Side-chain chemistry of a minibinder against a thermonuclease family protein

The site on this thermonuclease family protein from a Hyphomicrobiales bacterium posed a mixed chemical problem. Its strands exposed hydrophobic side chains among charged ones, while a neighboring loop and helix carried a cluster of acids. An 85-residue helical minibinder had to accommodate both surfaces. All structures and binding effects described here were computed, and none was measured.

Target sequence: MILLAVRQTGLLAPQTGNFIAVDGDSLRQAGRDYRLHGIDAPELHQSCARMEETYPCGREAKRALGHLVRGKTLECVTLDGDRYGRGVVQCRAEGLDINAEIVRLGWAIAYTKHSEEYLDEEAQARRDQSGLWQGTFEPPQKWRERNRNSLLRGDQDE

Starting binder sequence: MTVEELVKLREEVRDEFWEIALPLAKEITALHKELAKYGNDPDDPDARVLMEAIAETRQELEAVINAKKEVLRALRRAIEEAEAQ

Predicted complex (target, then binder):
Amino acid sequence: MILLAVRQTGLLAPQTGNFIAVDGDSLRQAGRDYRLHGIDAPELHQSCARMEETYPCGREAKRALGHLVRGKTLECVTLDGDRYGRGVVQCRAEGLDINAEIVRLGWAIAYTKHSEEYLDEEAQARRDQSGLWQGTFEPPQKWRERNRNSLLRGDQDE
Amino acid sequence: MTVEELVKLREEVRDEFWEIALPLAKEITALHKELAKYGNDPDDPDARVLMEAIAETRQELEAVINAKKEVLRALRRAIEEAEAQ
Repeated sequence: MILLAVRQTGLLAPQTGNFIAVDGDSLRQAGRDYRLHGIDAPELHQSCARMEETYPCGREAKRALGHLVRGKTLECVTLDGDRYGRGVVQCRAEGLDINAEIVRLGWAIAYTKHSEEYLDEEAQARRDQSGLWQGTFEPPQKWRERNRNSLLRGDQDE
Repeated sequence: MTVEELVKLREEVRDEFWEIALPLAKEITALHKELAKYGNDPDDPDARVLMEAIAETRQELEAVINAKKEVLRALRRAIEEAEAQ
């Protein structure tokens, strides 16, 4: 009973309001972090390649998510919790589905380990060569595995 | 149906899901705020009523989430078939 009550409070939906992007697939509100459901973005310090040059794709993904949420009121539904106690959310920024949009812009990929929902948006981004699809990139999960000991916070197994 | 029609239907399903799910999520949040007034004490009868209401509302939300998953999975297959033509 005590364990059940603790688990239920750990899955609280964020309040309607303002958020900031902390990386390409995570948001923060009032000191709490939330992970966007069904997507996986480059880690903040991850680099990618385009036109024979490396570029900071993790920072670009964060900037893209930041533009989607900056100055906007978000509404979110918590669909699940992750193993680190973060709420796993689907959010709309004044009507815009930001989980879908960040994938459509090509700055996150569909994370089929948890959901097939955004595969069509990923296919569209790939066809349009948007974001990450301008060039080549290591899938974020594989990058996390290679870089696990250097990451500042928590396990990146999402 | 055409790919365009199927994509539009997918967006309609996502919108319908949102209209149903968002009020449930807000209700869960409101119930948790009320529960907090009792210190989350599992032995308080009033807290137990709130815990049961939260569980029931969460179960309803999970059912809506699962229904959306099934419909969207079917639509994805239909879109793939239409694109292959």

Each variant carried two binder edits and was compared with the incumbent, the best design up to that point. The starting design was the first incumbent.

The first variant combined D to E at position 15 with K to D at position 68, and in the model it appeared to impair binding severely. Binder D15 had formed a salt bridge with target R92, while binder K68 had hydrogen-bonded to target Q90 and paired with E117. No reliable pose emerged, but an aspartate facing E117 plausibly turned attraction into repulsion.

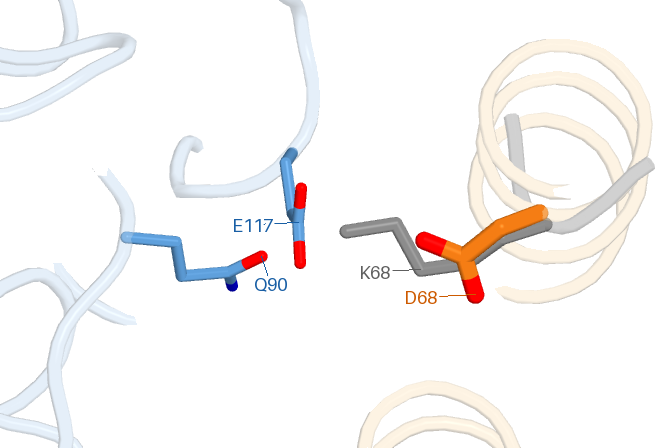
K to D at position 68, overlaid on the incumbent's pose, with the old side chain gray, the new one orange and target Q90 and E117 blue. Here and below, any dashes link polar atoms that lie close in one sampled model; the description keeps to bonds found in a majority of the models.

R to V at position 10 with R to K at position 76 was predicted to leave binding about unchanged. Valine gave up the arginine's salt bridges to target D120 and E121, but also ended its proximity to the like-charged target R104, so the effects may have offset each other. Lysine preserved the bridge to target E116 and the packing against L119. The incumbent stayed.

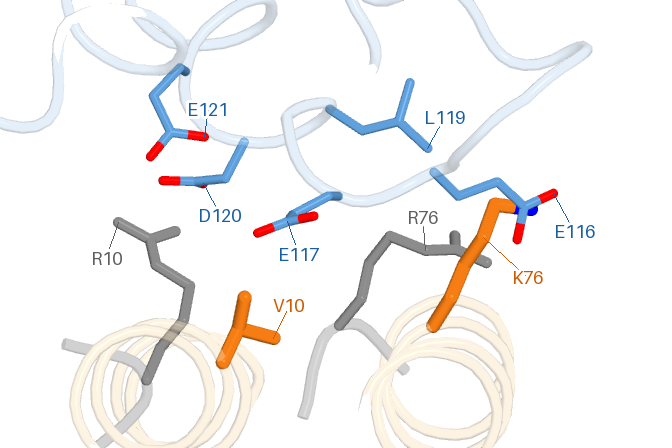
R to K at position 76 and R to V at position 10, with target E116, E117, L119, D120 and E121.

After D to L at position 15 and K to H at position 68, the predicted affinity was lower. Leucine only grazed target R92, and histidine barely reached target E117. Both salt bridges and the hydrogen bond to target Q90 were gone, suggesting that these largely uncharged side chains could not replace the polar pairings.

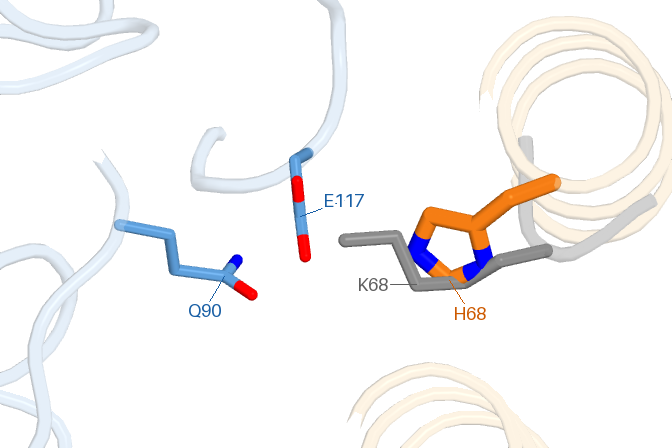
K to H at position 68, with target Q90 and E117.

The variant with D to W at position 15 and A to I at position 25 was predicted to bind far less tightly than the incumbent. It could not be placed with confidence. Tryptophan removed the charge that had paired with target R92, and isoleucine added bulk where alanine had rested against target V77. Either could have been responsible.

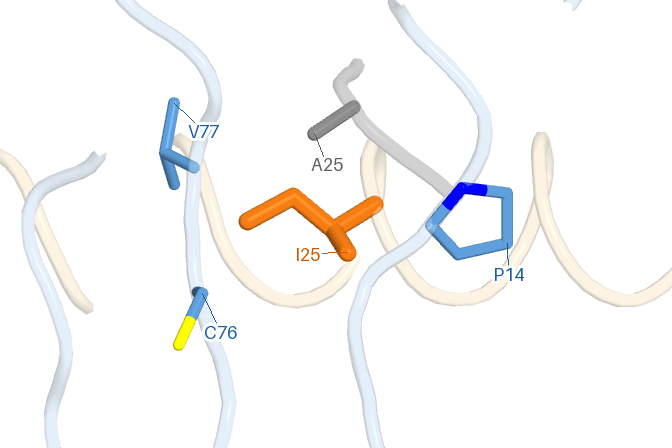
A to I at position 25, with target P14, C76 and V77.

Modeling L to Y at position 22 with L to I at position 61 indicated greatly impaired binding. Tyrosine kept the leucine's contact with target E75, reached V77 and hydrogen-bonded to T16. However, binder residue 61 lost its packing on target V77, the pose shifted, and binder K26 lost its salt bridge to target E75. The new contacts apparently did not compensate for the disturbed fit.

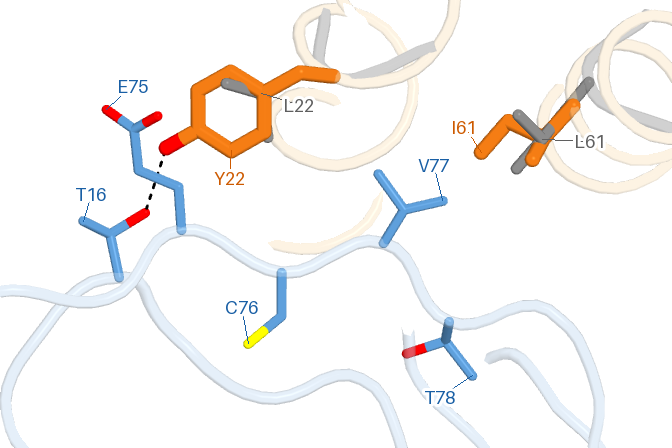
L to Y at position 22 and L to I at position 61, with target T16, E75, C76, V77 and T78.

W to R at position 18 with R to H at position 76 was predicted to weaken binding sharply. Binder W18 had lain across two target strands, against E75, C76, V77, Q90, C91 and R92, and a flexible, charged arginine probably could not reproduce that broad packing. Histidine was also a poor candidate for the salt bridge to target E116. The resulting pose was uncertain.

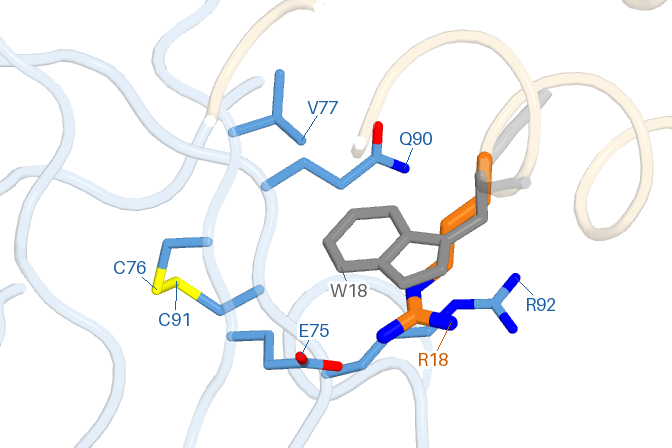
W to R at position 18, overlaid on the incumbent's pose, with target E75, C76, V77, Q90, C91 and R92.

After W to E at position 18 and K to N at position 33, the computed affinity was much lower. Again no dependable pose was found. Binder K33 had only brushed target Q15, so the likelier cause was exchanging a large aromatic ring for a small acid.

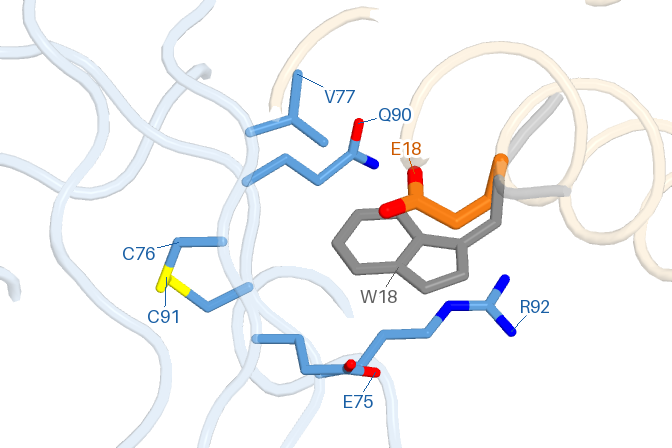
W to E at position 18, overlaid on the incumbent's pose, with target E75, C76, V77, Q90, C91 and R92.

The variant with E to R at position 11 and T to S at position 29 was predicted to bind more tightly, and became the incumbent. Binder E11 had sat near the like-charged target E121, whereas arginine formed a salt bridge with it. Residue 29 made only marginal contact before and after, so the charge reversal was the more plausible cause, though it was not isolated. The pose also shifted: binder R14 and W18 engaged target D97, while the bridges from binder R14 to target E117 and from binder D15 to target R92 were lost.

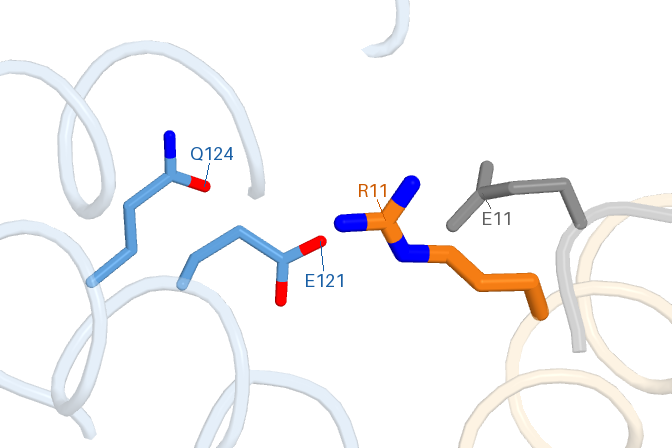
E to R at position 11, with target E121 and Q124.

On this background, W to R at position 18 with H to Y at position 32 appeared to impair modeled binding severely. The binder could no longer be positioned reliably. Its H32 had scarcely contacted target T9 and G10, which pointed again to the tryptophan, with its strand packing and its new hydrogen bond to target D97.

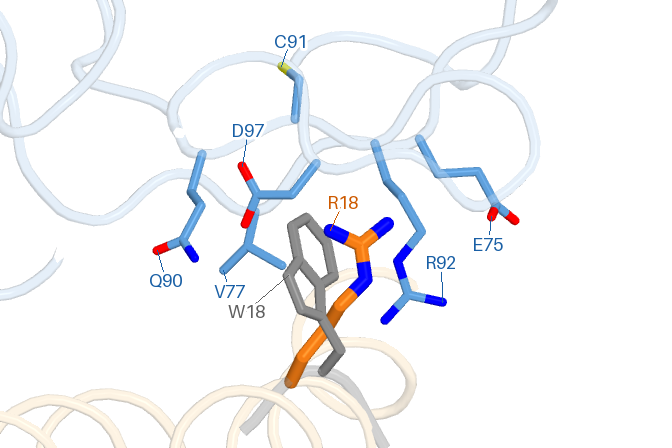
W to R at position 18, overlaid on the incumbent's pose, with target E75, V77, Q90, C91, R92 and D97.

H to Q at position 32 with R to Q at position 73 was predicted to strengthen binding, and both edits were carried forward. Binder Q32 packed against target L12 and hydrogen-bonded to the backbone of A13, perhaps because its flexible amide suited this loop better than histidine's ring. Residue 73 lost only a faint contact with target E116. Elsewhere, binder D15 regained its bridge to target R92 and binder R11 paired with target D120, although binder W18 and R58 each lost a hydrogen bond.

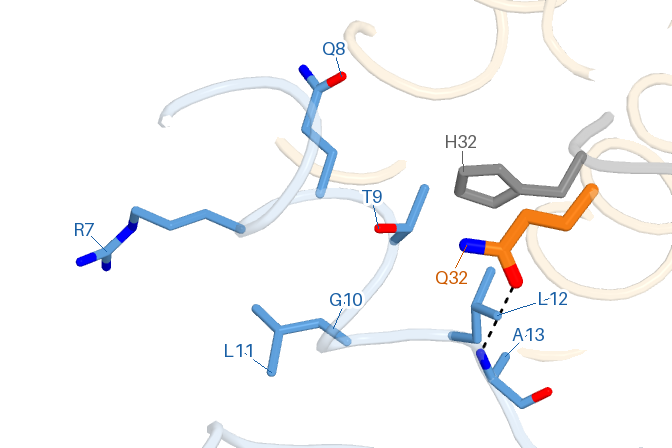
H to Q at position 32, with the target segment from R7 to A13.

After W to E at position 18 and R to K at position 76, the predicted affinity was far lower. No credible pose remained. Lysine at 76 had earlier been tolerated and had kept the bridge to target E116, which implicated the loss of the tryptophan's packing across the strands.

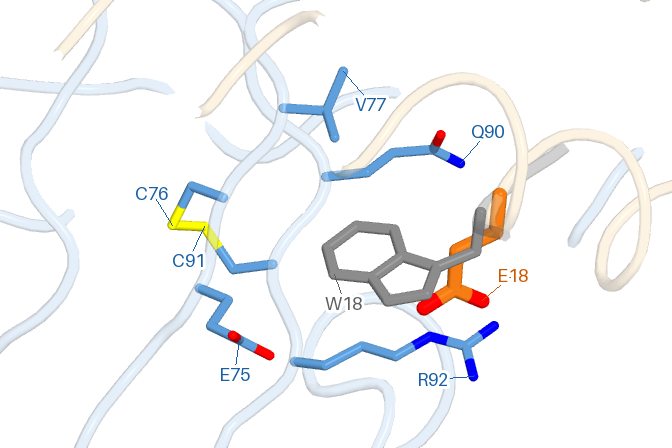
W to E at position 18, overlaid on the incumbent's pose, with target E75, C76, V77, Q90, C91 and R92.

The variant with W to R at position 18 and I to Y at position 65 was expected to bind much less tightly than the incumbent. Its placement was also unresolved. Binder I65 had packed against target L79, and tyrosine may have been too large there, but the result resembled every other replacement of W18 and revealed little about position 65.

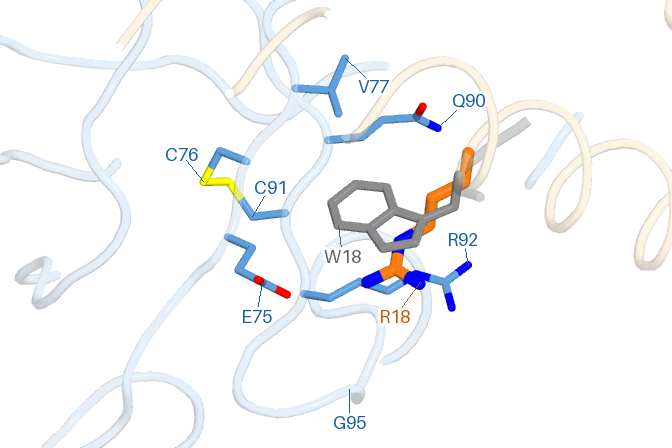
W to R at position 18, overlaid on the incumbent's pose, with target E75, C76, V77, Q90, C91, R92 and G95.

In the model, R to K at position 14 with A to I at position 25 appeared to impair binding greatly. Lysine retained the arginine's bonds to target E121 and the E117 backbone, but lost D97 and Y118. Residue 25 moved from target V77 to P14 and E75, the pose shifted, and binder D15 parted from target R92. Both variants containing I25 fared badly, suggesting limited room there, although the smaller reach of lysine may also have contributed.

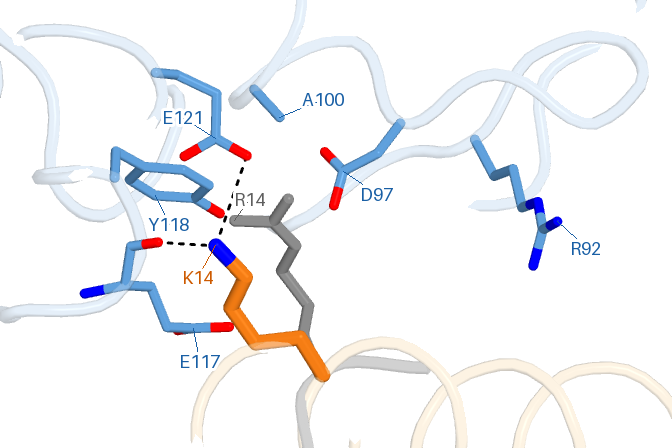
R to K at position 14, with target R92, D97, A100, E117, Y118 and E121.

K to S at position 26 with K to N at position 68 was predicted to weaken binding drastically. The lysines had formed salt bridges with target E75 and E117, respectively, and no trustworthy pose was obtained without them. Short, neutral side chains presumably lacked both the length and the charge for these acids.

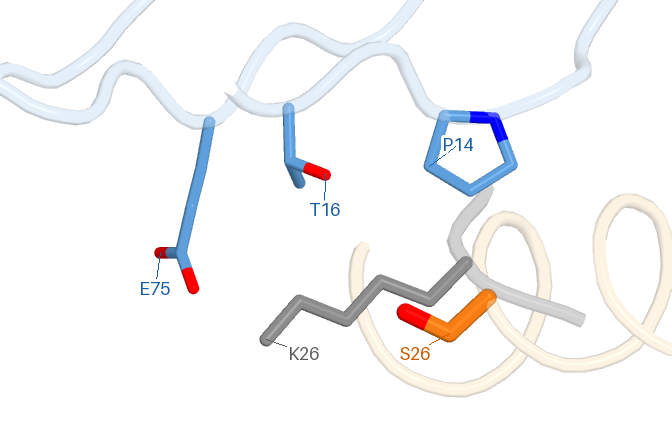
K to S at position 26, with target P14, T16 and E75.

After V to K at position 7 and R to F at position 10, the predicted affinity was higher, and this variant became the incumbent. Lysine kept the valine's packing on target D120 and added a salt bridge. Phenylalanine packed against target E117, where arginine had by then made only glancing contacts. Binder R58 and R76 gained hydrogen bonds to the target backbone, while binder R11, R14 and R76 each lost a salt bridge. Either edit could have supplied the gain.

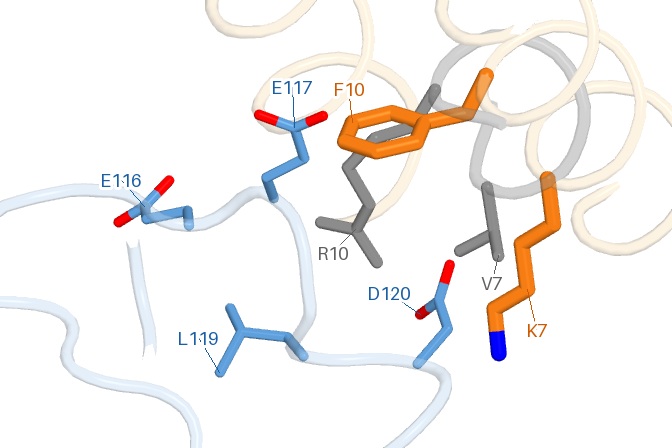
R to F at position 10 and V to K at position 7, with target E116, E117, L119 and D120.

That variant was the best overall, with a confidently modeled interface and far stronger predicted binding than the starting design. It differed from the start at binder K7, F10, R11, S29, Q32 and Q73.

Final binder sequence: MTVEELKKLFREVRDEFWEIALPLAKEISALQKELAKYGNDPDDPDARVLMEAIAETRQELEAVINAKKEVLQALRRAIEEAEAQ

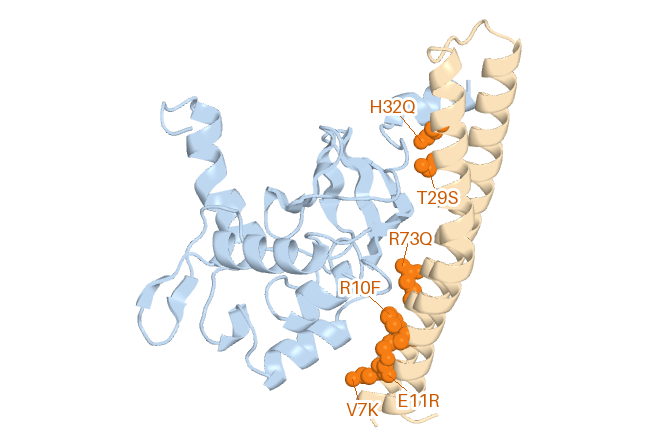
The final complex, with the target pale blue, the binder pale orange and side chains that differ from the start as orange spheres.

For this target, the predictions favored tryptophan at binder position 18, spanning the strands, supported by A21, A25 and L61 against target V77, L22 against E75, and I65 against L79. They favored long, positive binder side chains facing the target's acids: K7 and R76 at D120, R14 at E121, K26 at E75, and K68 at E117 and the neighboring Q90. Binder D15 suited target R92, although one improvement occurred without that bridge. Phenylalanine at 10 and glutamine at 32 belonged to favored pairs, as did arginine at 11, whose salt bridges did not persist in the final model. The predictions disfavored charged replacements for W18, loss of the lysine at 68, added bulk at 22 or 25, and an acid at 11 beside target E121. Because all edits came in pairs, these preferences remained inferences, best supported at position 18.